Designing a minibinder for a STAS domain

The target is a STAS domain-containing protein from Psychrosphaera, possibly one domain of the full protein. Its site is a largely hydrophobic face of helices and loops, interspersed with charged residues.

Target sequence: MSVSFSLENDTLIVAGKLDRFTLGAPTCYRFPVTTGDITLDLSQVENTDTAGLAWLLKLIAHYQLKHQISIINQPQQLLALASISNVLELLPLKNDTRS

Starting binder, 94 residues: NLEDLSLEELIERLVNMIANGEGDEEALEATLEAIAEYAKPKHRQKMLDRGEDVILALFIGDFEDPEEARIIRKITARLIRGIITNALKLSKNQ

In silico complex, binder last:
Amino acid sequence: MSVSFSLENDTLIVAGKLDRFTLGAPTCYRFPVTTGDITLDLSQVENTDTAGLAWLLKLIAHYQLKHQISIINQPQQLLALASISNVLELLPLKNDTRS
Amino acid sequence: NLEDLSLEELIERLVNMIANGEGDEEALEATLEAIAEYAKPKHRQKMLDRGEDVILALFIGDFEDPEEARIIRKITARLIRGIITNALKLSKNQ
């Protein structure tokens, strides 16, 4: 299953597996063009590992050049990996993570 | 020569190579492998797998914007240091 994007208004929805088996293709790094600040919705992410965390950090860096970006519906796997790797504070998580 | 470096020197070398955009994939992986020898076997393979994922991700994608590339290098350096220190911490507790 490949990674896919859907842009609904200011919400960028990511679906699929974010792991070493899917994120080796350059097309995974062709982030959609946006016109303003975005909310990254990870509710449809099925699995993630350290490759997925590295990918996410690149996505955040890409959009933060010109926009505010925030994250909702982050998977527990992602948060655990970010915590043990000391990069959790780099994730722009919304304060209201249960909305 | 990697065998002449202490553990801390190896870690700083890898982190600095990534942060400064220095070294090729082979050089980064060799330095990671040297660091991994300080971890106990049960944690060593996780450090290598996770570190290799990070290193390979560094070389995938198009970072033509110099500012974007610089930010990604700094973030990647922090990530690899976190992976390494976690595995070494767990090795001390095992």

All structures and outcomes here come from computational prediction, and none is measured in the laboratory. Each variant changes the binder and is compared with the parent sequence, the best design up to that point.

What happens with p.Arg50Ile, p.Glu67Asp, p.Ile72Val and p.Leu79Tyr? Binder Arg50, Glu67 and Ile72 meet target Thr50, Leu65 and Lys58 respectively, while binder Leu79 rests on target Leu53, Ala54 and Val87. Predicted binding is greatly reduced. Asp67 loses its contact, and Tyr79 adds target Leu57, Ser85 and a hydrogen bond to the Thr50 backbone. A bulky, partly polar ring may suit this hydrophobic patch poorly, though its effect is not isolated.

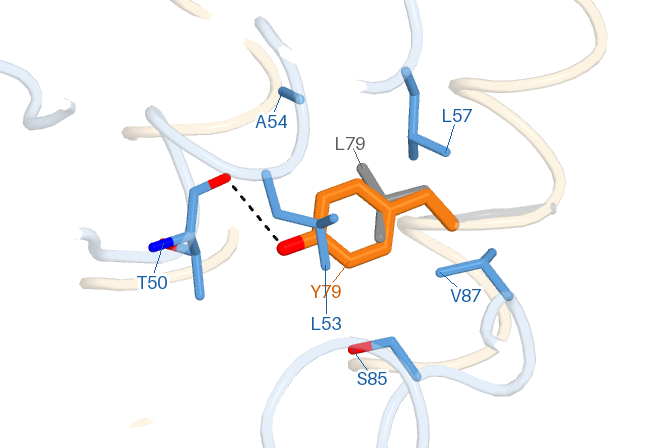
The change p.Leu79Tyr (old side chain gray, new orange) among target Thr50, Leu53, Ala54, Leu57, Ser85 and Val87 (blue). Throughout, dashed lines are the polar contacts of just the one model drawn; the description keeps to bonds found in a majority of the models.

How do p.Phe63Trp, p.Asp65Leu, p.Ile71Thr and p.Ile72Tyr fare? Binder Phe63 and Ile72 lie against target Lys58; the other two graze target Leu65, with position 71 also near target Ala61. The variant is computed to be strongly unfavorable. Tyr72 keeps its partner, but Trp63 disengages and binder Asp53, Glu68 and Arg78 lose interactions, suggesting that larger rings unsettle the fit.

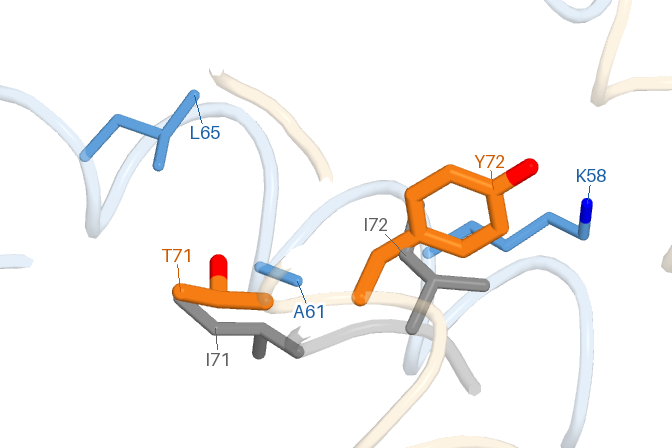
The changes p.Ile72Tyr and p.Ile71Thr beside target Lys58, Ala61 and Leu65.

What about p.Arg50Phe, p.Val54His, p.Glu68Ser and p.Ile71Leu? Binder Arg50 and Val54 adjoin target Thr50, and binder Glu68 hydrogen-bonds to target His62 and touches Leu65. This set is predicted to destabilize the complex severely. No reliable binding geometry emerges, so contacts cannot explain why.

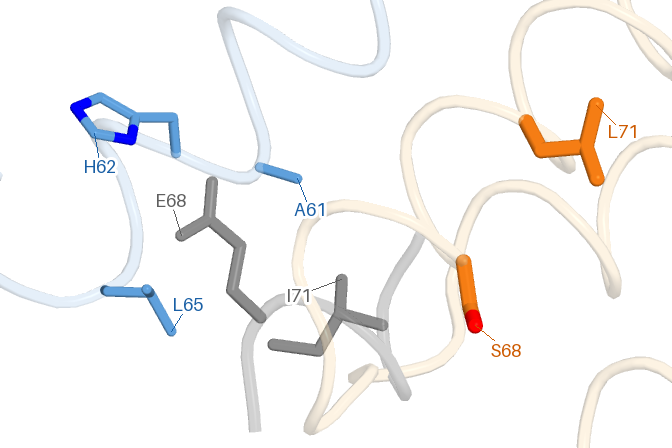
The changes p.Glu68Ser and p.Ile71Leu, overlaid on the parent pose, with target Ala61, His62 and Leu65.

What follows from p.Arg50Ser, p.Glu68Leu, p.Gly82Gln and p.Ile83Ser? The first two replace partners of target Thr50 and His62, while binder Gly82 and Ile83 skim target Ser85. Predicted binding is sharply reduced, and the binder's placement becomes uncertain. Leucine cannot supply glutamate's hydrogen bond, which may contribute.

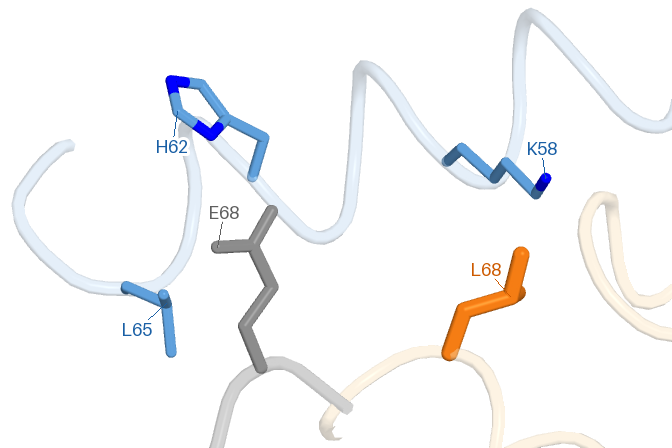
The change p.Glu68Leu, overlaid on the parent pose, with target Lys58, His62 and Leu65.

How does the complex respond to p.Arg50Val, p.Ala57Arg, p.Glu68Lys and p.Arg78Gln? Binder Ala57 hydrogen-bonds through its backbone to target Lys58, and binder Arg78 forms a salt bridge with target Glu89. The combination is computed to be highly unfavorable, with no dependable structure. Removing the bridge and adding positive charge near target Lys58 are both plausible costs.

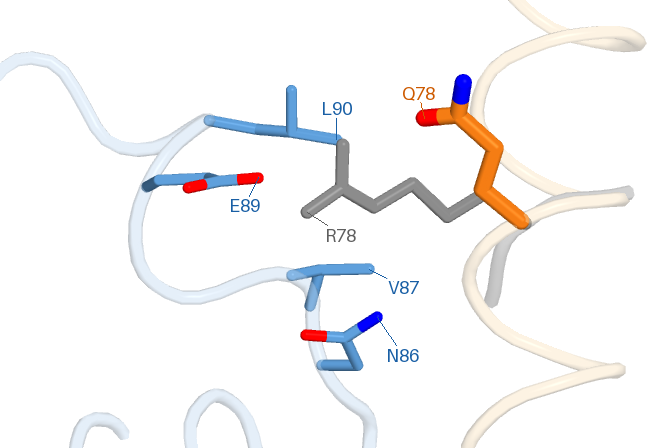
The change p.Arg78Gln, overlaid on the parent pose, with target Asn86, Val87, Glu89 and Leu90.

What does p.Gly82Tyr do alone? This glycine in binder helix 4 just brushes target Ile84 and Ser85. Tyrosine is predicted to destabilize the complex greatly, leaving the docking unresolved. There is probably too little room for a ring here.

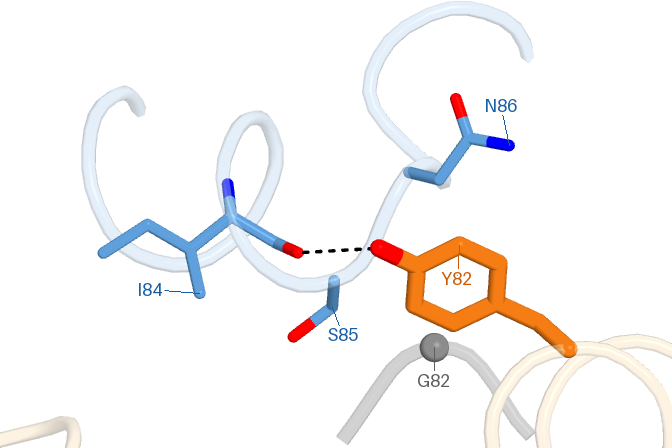
The change p.Gly82Tyr beside target Ile84, Ser85 and Asn86.

What comes of p.Asp49Ser, p.Ile60Trp, p.Ile72Glu and p.Arg78Tyr? Binder Asp49 grazes target Arg20, binder Ile60 contacts target Gly24 and Tyr29, and the other two engage target Lys58 and Glu89. Predicted binding is reduced. Trp60 spreads onto target Arg20, Leu23 and Ala51, and Glu72 gains a salt bridge to target Lys58, but Tyr78 makes only glancing contact. Losing the arginine's interactions may outweigh the gains.

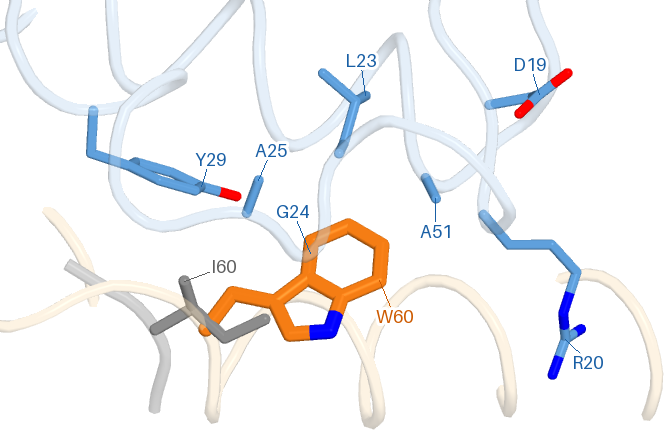
The change p.Ile60Trp among target Arg20, Leu23, Gly24, Tyr29 and Ala51.

Where do p.Leu58Tyr, p.Glu67Met, p.Glu68Leu and p.Asn86Ile lead? The original residues sit by target Lys58, Leu65, His62 and Ile84 respectively. The variant is computed to be very unfavorable and cannot be placed with confidence. Hydrophobic replacements may sacrifice useful polar interactions, but no single change can be blamed.

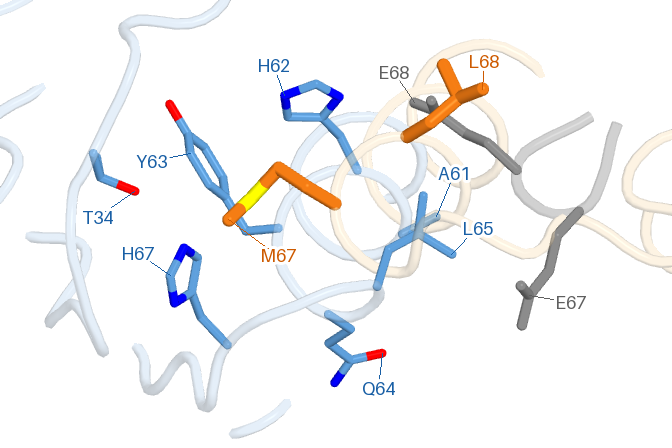
The changes p.Glu68Leu and p.Glu67Met, overlaid on the parent pose, near target His62 and Leu65.

What is the effect of p.Val54Glu? This valine in binder helix 3 scarcely reaches target Thr50. Predicted binding is greatly reduced. Glutamate's contact is equally faint, but the interface shifts: binder Arg50 leaves target Thr50, and binder Asp53 leaves target Ala51. The charge may disturb how the helix sits.

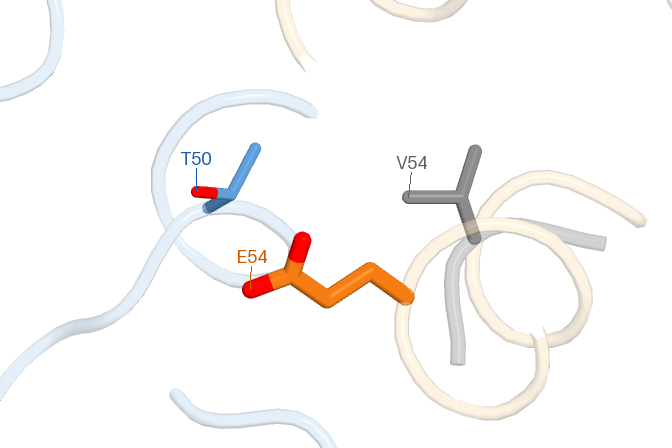
The change p.Val54Glu near target Thr50, with the old binder overlaid on the new pose.

How does p.Ile60Ala fare? In the parent sequence, still the starting design, Ile60 touches target Gly24 and Tyr29, and its backbone hydrogen-bonds to target Lys58. The change is computed to be favorable and is carried forward. Alanine keeps the first two contacts, the hydrogen bond passes to binder Leu58, and binder Phe63 reaches target Phe31. A smaller side chain probably lets helix 3 settle more comfortably.

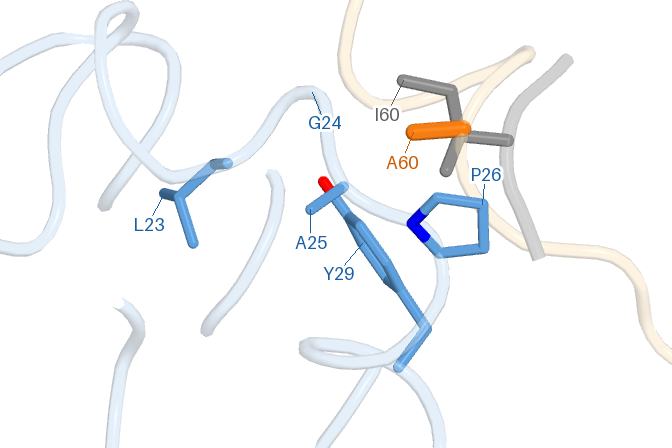
The change p.Ile60Ala beside target Leu23, Gly24, Pro26 and Tyr29.

What happens with p.Val15Ala, p.Ile72Val, p.Thr76Leu and p.Asn86His? Binder Val15 and Thr76 have no lasting target contact, whereas binder Ile72 and Asn86 meet target Lys58 and Ile84. Together the changes are predicted to stabilize the complex, and all four enter the parent sequence. Val72 and His86 keep those partners, Leu76 now covers target Ala54 and Lys58, and binder Ala57 gains target Ala54, although the recently gained contacts of binder Leu58 and Phe63 disappear. Leucine may fill a hydrophobic gap, but its share of the benefit is unknown.

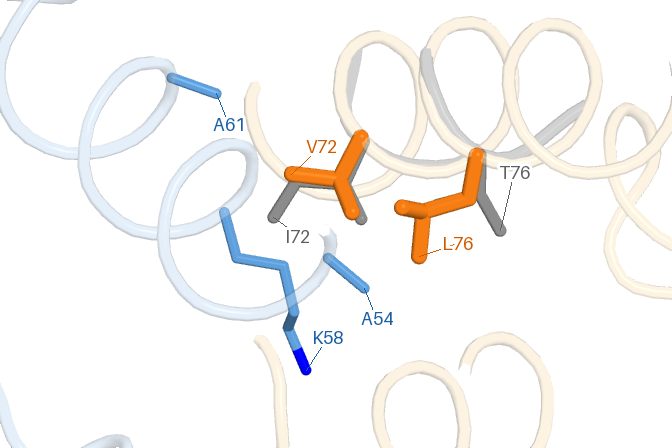
The changes p.Ile72Val and p.Thr76Leu with target Ala54, Lys58 and Ala61.

What about p.Leu56Met? Binder Leu56 now lies against target Leu23 and Gly24. Predicted binding is essentially unchanged, and the parent sequence keeps leucine. Methionine makes the same contacts, so this target loop seems to accept either hydrophobic side chain.

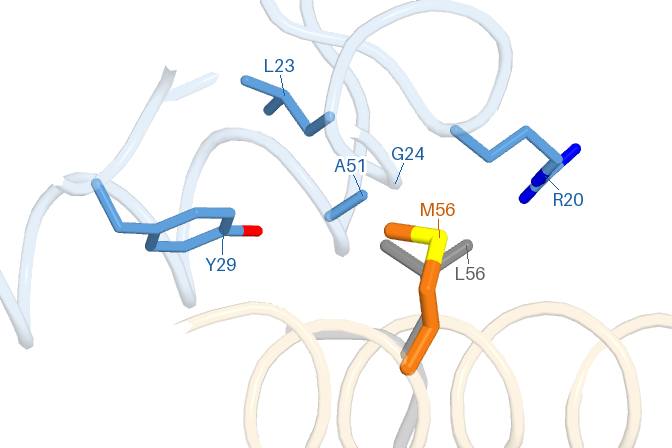
The change p.Leu56Met near target Arg20, Leu23 and Gly24.

How do p.Leu58Asn, p.Val72Thr, p.Leu76Val and p.Ile83Leu compare? The first three positions surround target Lys58, with position 76 also on target Ala54, and binder Ile83 touches target Thr50. The variant is computed to be unfavorable. Leu83 adds target Ser85, but Val76 loses target Ala54 and hardly reaches Lys58. Shorter or more polar side chains probably loosen the central packing.

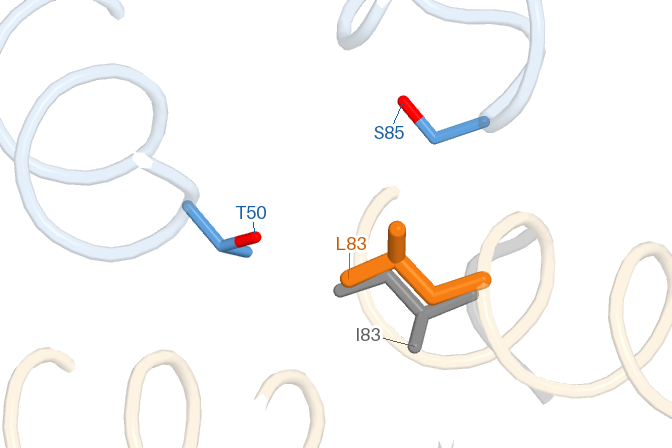
The change p.Ile83Leu with target Thr50 and Ser85.

What does p.Asp53Val do? Binder Asp53 touches target Thr50 and Ala51 and forms a salt bridge with target Arg20, but sits near the like-charged target Asp49. Valine is predicted to destabilize the complex. It preserves the local packing without the bridge, while binder Leu56 and Ala57 lose contacts. The attraction apparently matters more than the neighboring repulsion.

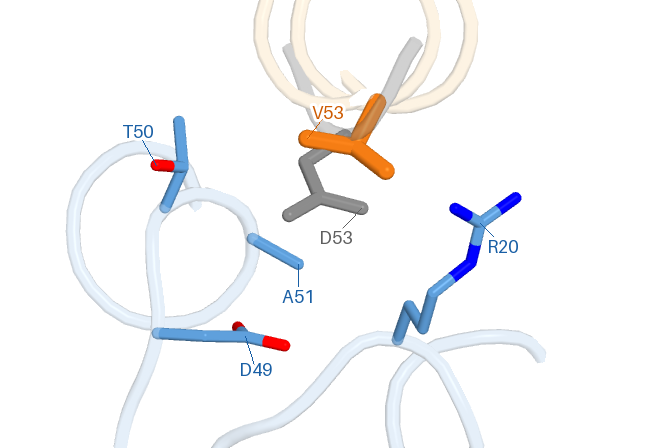
The change p.Asp53Val among target Arg20, Asp49, Thr50 and Ala51.

What results from p.Asp49Gln, p.Ala60Tyr, p.Leu79Glu and p.His86Asp? The parent residues face target Arg20, Tyr29, the Leu53 patch and Ile84 respectively. Predicted binding is drastically reduced, and no trustworthy arrangement is found. Burying a charge at binder position 79 and crowding position 60 are possible causes.

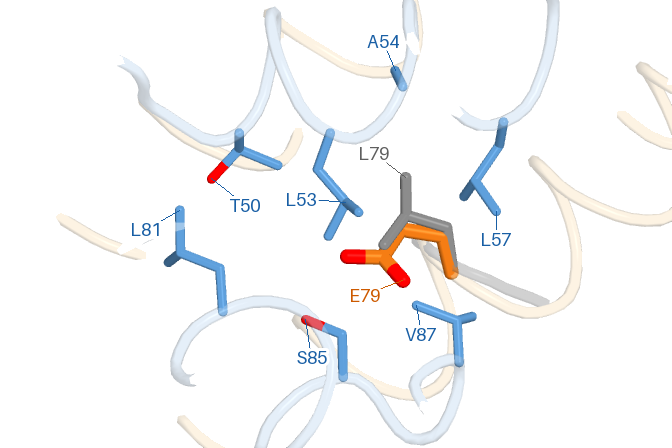
The change p.Leu79Glu, overlaid on the parent pose, among target Leu53, Ala54, Leu57 and Val87.

How does the complex respond to p.Arg50Gln, p.Ala60Asn, p.Val72Lys and p.Leu79Val? The residues replaced contact target Thr50, the Gly24 and Tyr29 pair, Lys58 and the Leu53 patch respectively. This combination is computed to be unfavorable. Gln50 hydrogen-bonds to target Thr50 and Lys72 reaches target Ala61 and His62, but Asn60 loses target Gly24 and Val79 retains only target Val87. Thinner packing and a positive charge beside target Lys58 may offset the additions.

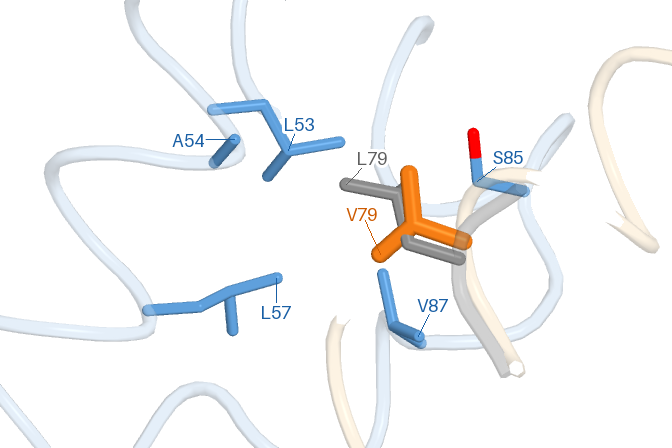
The change p.Leu79Val among target Leu53, Ala54, Leu57, Ser85 and Val87.

The best design overall carries p.Val15Ala, p.Ile60Ala, p.Ile72Val, p.Thr76Leu and p.Asn86His, and its predicted binding is greatly improved over the start.

Final sequence: NLEDLSLEELIERLANMIANGEGDEEALEATLEAIAEYAKPKHRQKMLDRGEDVILALFAGDFEDPEEARIVRKILARLIRGIITHALKLSKNQ

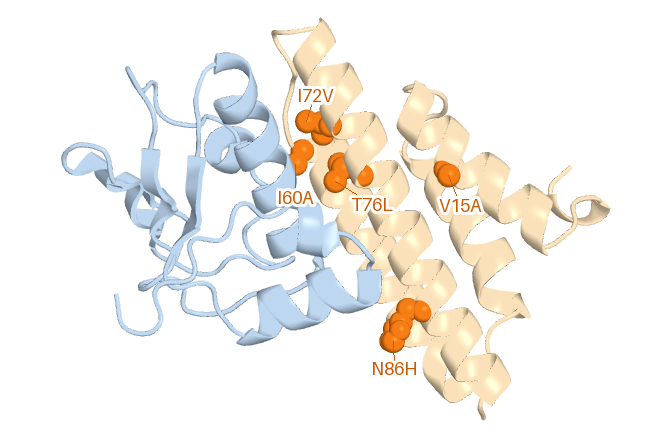
The final complex, with the target pale blue, the binder pale orange and changed side chains as orange spheres.

The predictions favor a binder that covers the target's hydrophobic face with helices 3 and 4. Binder Ile75, Leu76 and Leu79 supply aliphatic packing over target Leu53, Ala54, Leu57, Val87 and Leu90, while binder Phe63 and Val72 flank target Lys58. Polar partners surround this center: binder Asp53 for target Arg20, binder Glu68 for target His62, and binder Arg78 for target Glu89.

Single changes give the clearest guidance for the binder, favoring alanine at 60, aspartate at 53 and either leucine or methionine at 56, and arguing against glutamate at 54 or tyrosine at 82. More tentatively, the combined variants suggest avoiding shorter side chains at 76 and 79, a ring or charge at 79, and replacement of Glu68 or Arg78. Extra contacts alone do not ensure better predicted binding.